Biochemist: How does a small helical binder grip a surface that mixes greasy leucines and valines with charged side chains and exposed loop backbone? The target is mammalian interleukin-7.

Target sequence: MYLYVLLACVSWVLESHSAPMKIVSGSTQDNHTAVCAEIEKELMADNVTYKGSFERPQNTSEELCYGKFIEGFISTLNNISTKHKNDWHIEKVCKNMRQLTKICPKLKLTGHNCITEKSNFSKFKEALQSVVISIEGWKSCKRIKGVL

Starting binder, 70 residues in three helices: GFREIHEQFQLRMIRNVETEEDARRALSEYVERALREYERQKAQGGAEEAEREATEFLAEGIETFLIMLN

The predicted pose of the binder on its target:
Amino acid sequence: MYLYVLLACVSWVLESHSAPMKIVSGSTQDNHTAVCAEIEKELMADNVTYKGSFERPQNTSEELCYGKFIEGFISTLNNISTKHKNDWHIEKVCKNMRQLTKICPKLKLTGHNCITEKSNFSKFKEALQSVVISIEGWKSCKRIKGVL
Amino acid sequence: GFREIHEQFQLRMIRNVETEEDARRALSEYVERALREYERQKAQGGAEEAEREATEFLAEGIETFLIMLN
């Protein structure tokens, strides 16, 4: 019963696009690429090592979890920036990561079992960089413009 | 099963979808794969559970599609 109702809804979704009057163009491609490159640049420029325990993704290749991982990175970087106001590289990384979440709807997707583990700062930075490099490699992060 | 089919759809939406046409093709192919899995599980005697799972994951797939288009 419910399955057939859902299939009817899918048919409507697939057919409702049939009357787009024009393609609405938003931000052009590669905006996420530039933001990711800026994050990588600021990470490489930051030579400071912080003591303590930091949460990092256990599996940096789990793309379905990247939205949740990015939120965790932002939280950690914000805490560091608050405690160490002279590290403007960290502040810039945090700001650019927030920008990345704003321009990339794909980061709204929620994976299951998005596991983090405690690490030192060096391993935390490695994980952050790995995730950002992976997102940089995505073909597109912009909103898909359509008539729905 | 259904979870794997759904996760592959989400990954395709992340990795390969750039246009509305890409998204609609991905959704259509996902629905076809889910229906084939439903028929496969139904033939094995699990029709009620297969219908419940297919409904759950297809609904999640539609949500994924709408997130990308909005």

Structural biologist: It has to cover the grease while giving polar groups partners. Every structure and outcome here is computed, and none has been tested experimentally.

Biochemist: How does a candidate with Thr19 to Met and Val31 to Trp fare against the starting design?

Structural biologist: Worse, by prediction. The binder's loop residue Thr19 grazes target Ile144, and Val31 in helix 2 meets target Val10. Tryptophan may overcrowd that spot, but the candidate has no reliable pose to inspect.

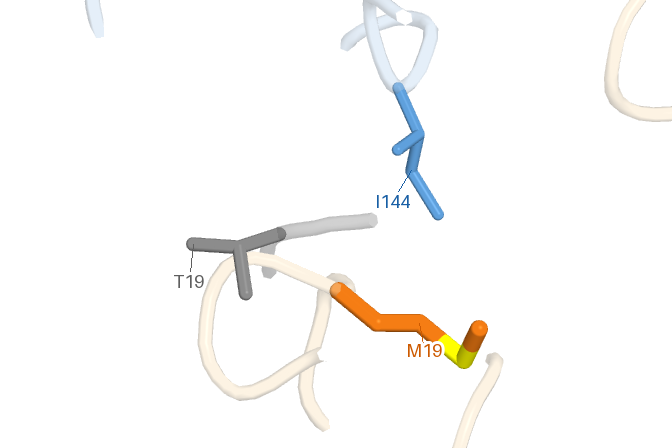
Thr19 to Met near target Ile144, overlaid on the earlier pose, with the old side chain gray, the new orange and target residues blue. In every panel, a dashed line is a polar contact in that particular model; the text goes by what most predictions agree on, which may be fewer bonds.

Biochemist: Should I expect Ile14 to Tyr, Glu51 to Leu and Ile62 to Arg to change binding?

Structural biologist: Yes, for the worse, with no dependable pose predicted. Ile14 in helix 1 nestles against target Lys106, Leu109 and Trp138; in helix 3, Glu51 hydrogen-bonds to target backbone and Ile62 meets target Val10. Added bulk, a lost bond or buried charge could each hurt.

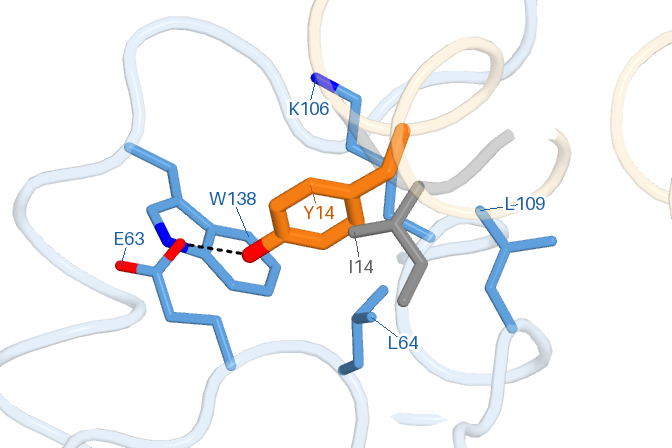
Ile14 to Tyr among target Glu63, Leu64, Lys106, Leu109 and Trp138.

Biochemist: Good or bad for binding: Arg3 to Glu with Ala59 to Leu?

Structural biologist: Neither, as modelled. Position 3 in helix 1 gives up its hydrogen bond to target His112, while leucine in helix 3 touches target Leu6 just as alanine does. The starting design remains the working design.

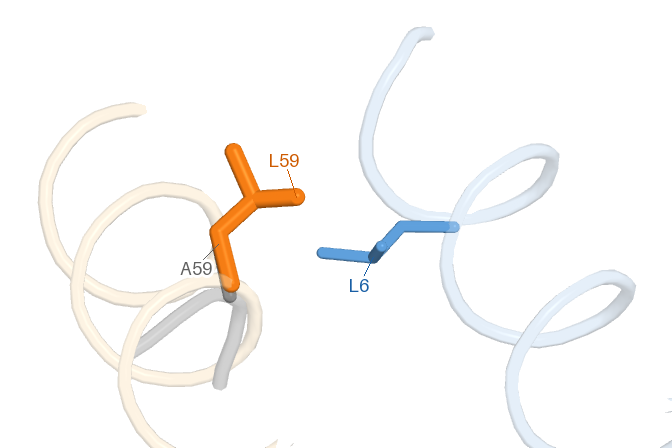
Ala59 to Leu beside target Leu6.

Biochemist: How does Ala59 to Leu fare with Leu69 to Gln?

Structural biologist: Better, by prediction, and both are kept. Leu59 stays against target Leu6. Gln69, ending helix 3, retains target Leu148 but releases Ile144, which binder Val17 picks up; binder Asn70 loses its backbone bond to target Arg143. Glutamine may suit a partly exposed edge, though its effect isn't isolated.

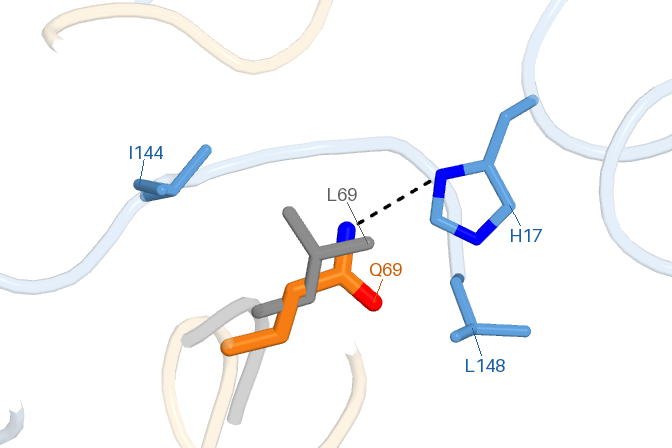
Leu69 to Gln with target His17, Ile144 and Leu148.

Biochemist: Should Ser28 to Arg leave binding intact?

Structural biologist: Intact, according to the model. Serine in helix 2 only brushes target Leu14, whereas arginine lies against it and forms a salt bridge with target Glu15. Extra contacts bring no clear gain, so the working design stands.

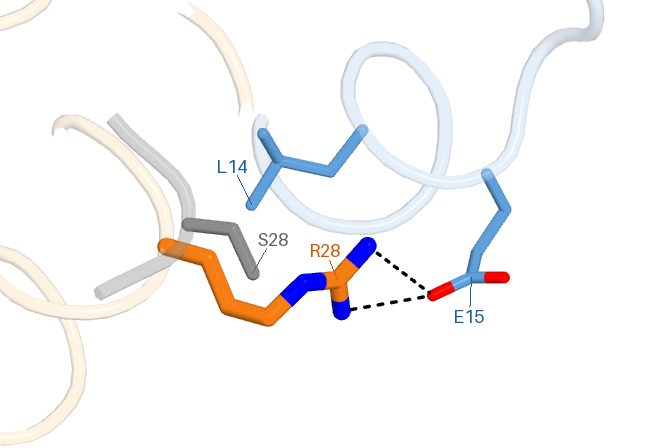
Ser28 to Arg beside target Leu14 and Glu15.

Biochemist: Good or bad: Gln10 to Leu with Met68 to Asp?

Structural biologist: Very bad, the prediction says, with no trustworthy pose. Gln10 in helix 1 meets target Leu64. Met68 in helix 3 lies against target Lys106 and Ile144, bonding backbone to backbone with the latter. A short, charged aspartate plausibly cannot replace that greasy reach.

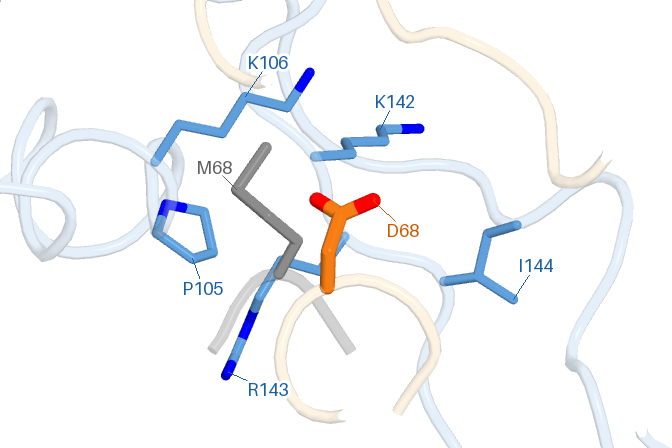
Met68 to Asp near target Pro105, Lys106, Arg143 and Ile144.

Biochemist: How do Arg3 to Gln, Met13 to Gln and Val17 to Asp fare together?

Structural biologist: Worse, as computed, and the placement becomes uncertain. Arg3 touches target His112, and Met13 skims target Lys106. Loop residue Val17 bonds through its backbone to that lysine and covers target Ile144. Charge there looks awkward, but any of the three could contribute.

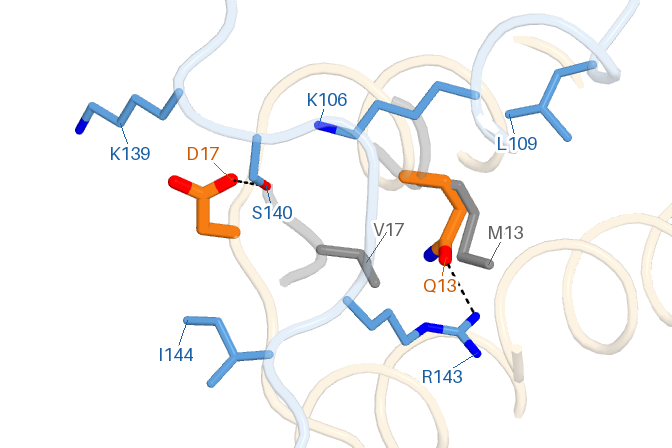
Val17 to Asp and Met13 to Gln near target Lys106, Leu109 and Ile144.

Biochemist: Will Arg3 to His with Arg15 to His change binding?

Structural biologist: It is expected to stay intact. His3 hardly reaches target His112, and position 15 in helix 1 trades its salt bridge with target Glu63 for a hydrogen bond, perhaps an adequate replacement. Neither substitution is kept.

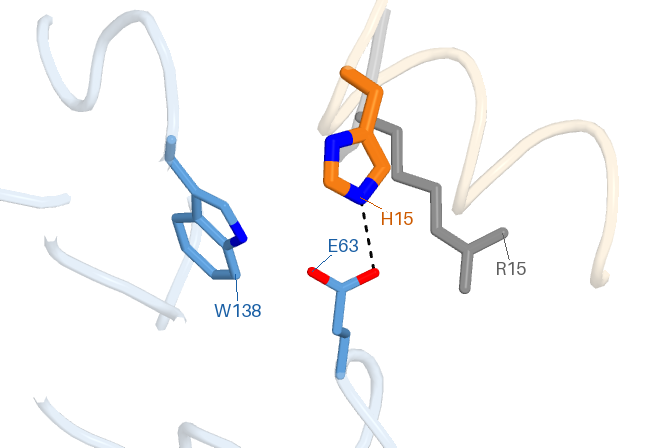
Arg15 to His beside target Glu63 and Trp138.

Biochemist: Good or bad: Arg24 to Glu, Ala54 to Ser and Leu59 to Met?

Structural biologist: Neither, by prediction, so none is kept. Position 24 in helix 2 touches target Leu14 with either charge, position 54 still grazes target Leu3, and methionine takes over leucine's contact with target Leu6.

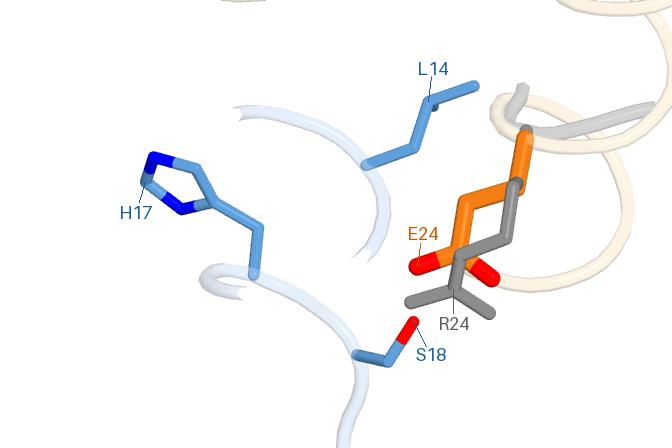
Arg24 to Glu near target Leu14, His17 and Ser18.

Biochemist: How does Ile5 to Leu with Leu66 to His fare?

Structural biologist: Better in the model, and both join the working design. Position 5 in helix 1 has no lasting target contact either way, and position 66 in helix 3 loses a faint one with target Leu148. The contacts don't explain the gain.

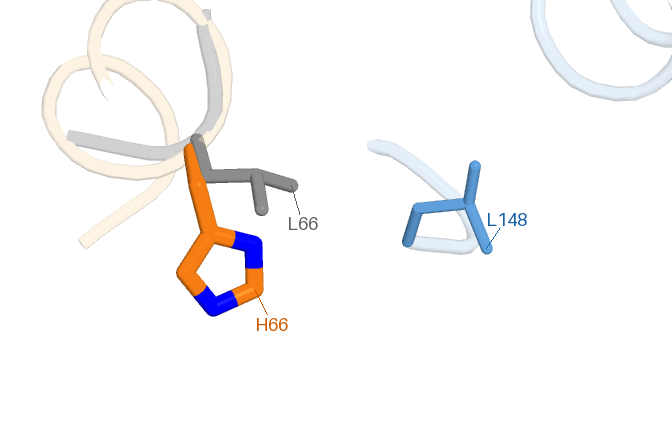
Leu66 to His with target Leu148.

Biochemist: Should I expect Gln10 to Leu alone to change binding?

Structural biologist: Yes, for the better by prediction, and it is kept. Both residues meet target Leu64, but leucine presumably makes the better nonpolar partner. Binder Leu58 also reaches target Leu7, and binder Thr64 regains target Leu109. This points to Asp68 as the trouble in the earlier pairing.

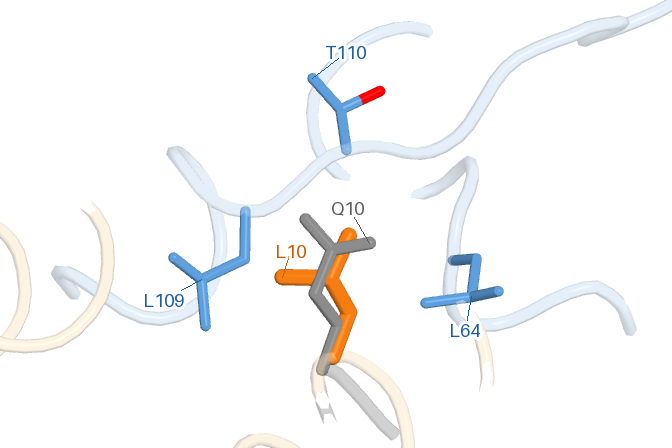
Gln10 to Leu among target Leu64, Leu109 and Thr110.

Biochemist: Good or bad: Glu51 to Leu with Gln69 to Ile?

Structural biologist: Bad, as modelled. Leu51 still touches target Leu3 but cannot keep glutamate's hydrogen bonds to the backbone of target Tyr2 and Leu3. Ile69 meets target Ile144, as Gln69 now does, and binder Val17 loses its bond to target Lys106. Removing either polar group might be responsible.

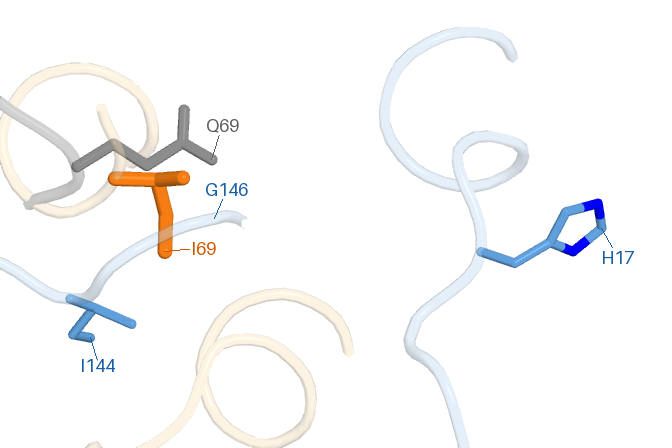
Gln69 to Ile near target His17, Ile144 and Gly146.

Biochemist: How do Arg3 to Glu, Ser28 to Arg and Phe57 to Tyr fare?

Structural biologist: Better, by prediction; all three are carried forward. Glu3 largely withdraws from target His112, Arg28 settles against target Leu14, and position 57 in helix 3 makes no persistent contact with either ring. The first two appeared in neutral candidates, but that doesn't establish tyrosine as the cause.

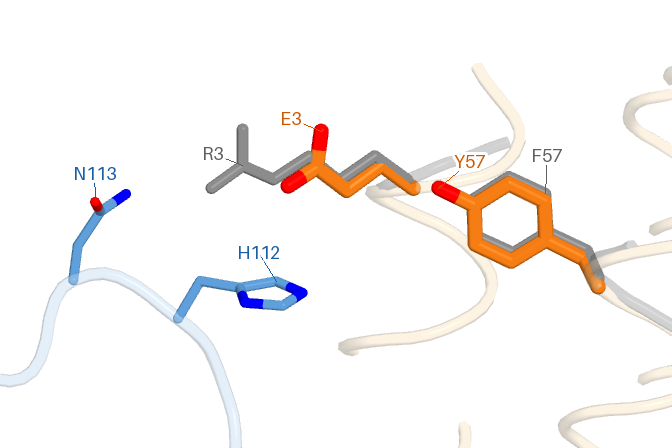
Arg3 to Glu and Phe57 to Tyr, with target His112 and Asn113.

Biochemist: Does Asn70 to Glu leave binding intact?

Structural biologist: Intact, as computed, and it isn't adopted. The binder's terminal residue again bonds to target Arg143 through its backbone, which either amino acid can supply.

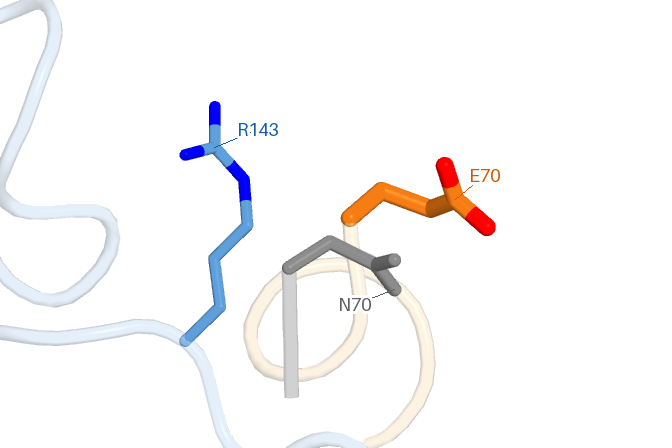
Asn70 to Glu beside target Arg143.

Biochemist: Good or bad: Glu18 to His with Glu51 to Leu?

Structural biologist: Neither, in the prediction, so the working design stays. Loop position 18 keeps touching target Lys139 and Ser140. Leu51 exchanges a hydrogen bond to target Leu3 for contact with target Tyr2 and Leu6. That bond seems dispensable here, which casts some suspicion on Ile69 earlier.

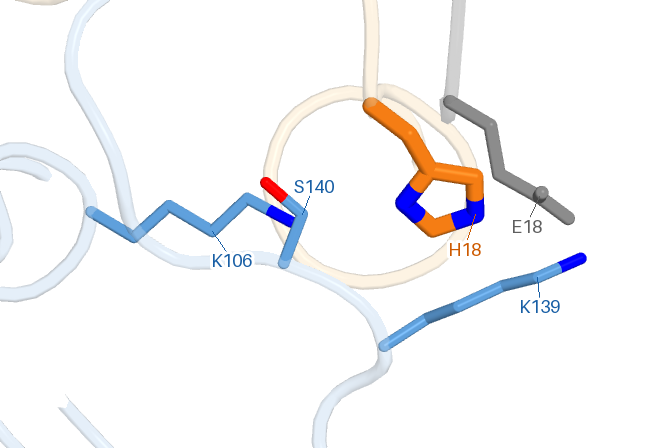
Glu18 to His near target Lys106, Lys139 and Ser140.

Biochemist: How do Glu7 to Arg, Leu11 to Val and Leu58 to Pro fare?

Structural biologist: Far worse, by prediction, and the binder shifts. In helix 1, positions 7 and 11 both let go of target Leu64. Pro58 abandons target Leu6, as do binder Thr55 and Leu59. Proline may distort helix 3, since it lacks a backbone hydrogen to donate, but the blame cannot be divided.

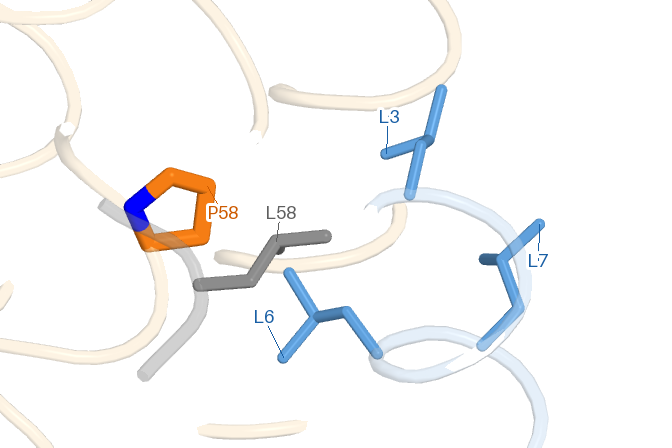
Leu58 to Pro near target Leu3, Leu6 and Leu7.

Biochemist: Which design is best overall?

Structural biologist: The working design, with Glu3, Leu5, Leu10, Arg28, Tyr57, Leu59, His66 and Gln69. It is predicted to bind far better than the start, with a confidently modelled interface.

Final sequence: GFEELHEQFLLRMIRNVETEEDARRALREYVERALREYERQKAQGGAEEAEREATEYLLEGIETFHIMQN

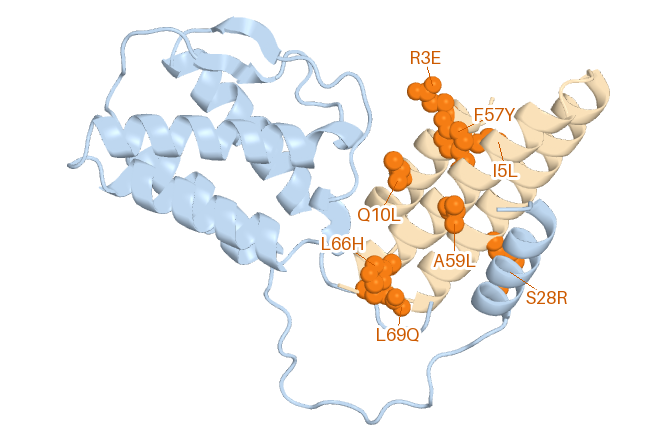
The final complex, target pale blue and binder pale orange, with side chains that differ from the start as orange spheres.

Biochemist: So what does this target want from a binder?

Structural biologist: The predictions favor nonpolar coverage, most clearly leucine at binder position 10, joining Leu11 and Ile14 around target Leu64. Binder Leu27, Val31, Leu35, Tyr38, Leu58, Leu59 and Ile62 cover the target's greasy helical stripe from Leu3 to Leu14. Binder Met68 reaches among target Pro105, Lys106, Leu109 and Ile144.

Polar contacts complete the fit: binder Arg15 pairs with target Glu63, though histidine seems tolerated, and the binder's backbone bonds to target Lys106, Arg143 and Ile144. Glutamine appears preferable to leucine or isoleucine at binder position 69, while 3, 18, 24 and 70 accept changes of charge.

The predictions argue against aspartate at binder position 68. More tentatively, because these substitutions come in groups, they discourage charge at 17 or 62, large rings at 14 or 31, trimming Leu11, and proline within helix 3.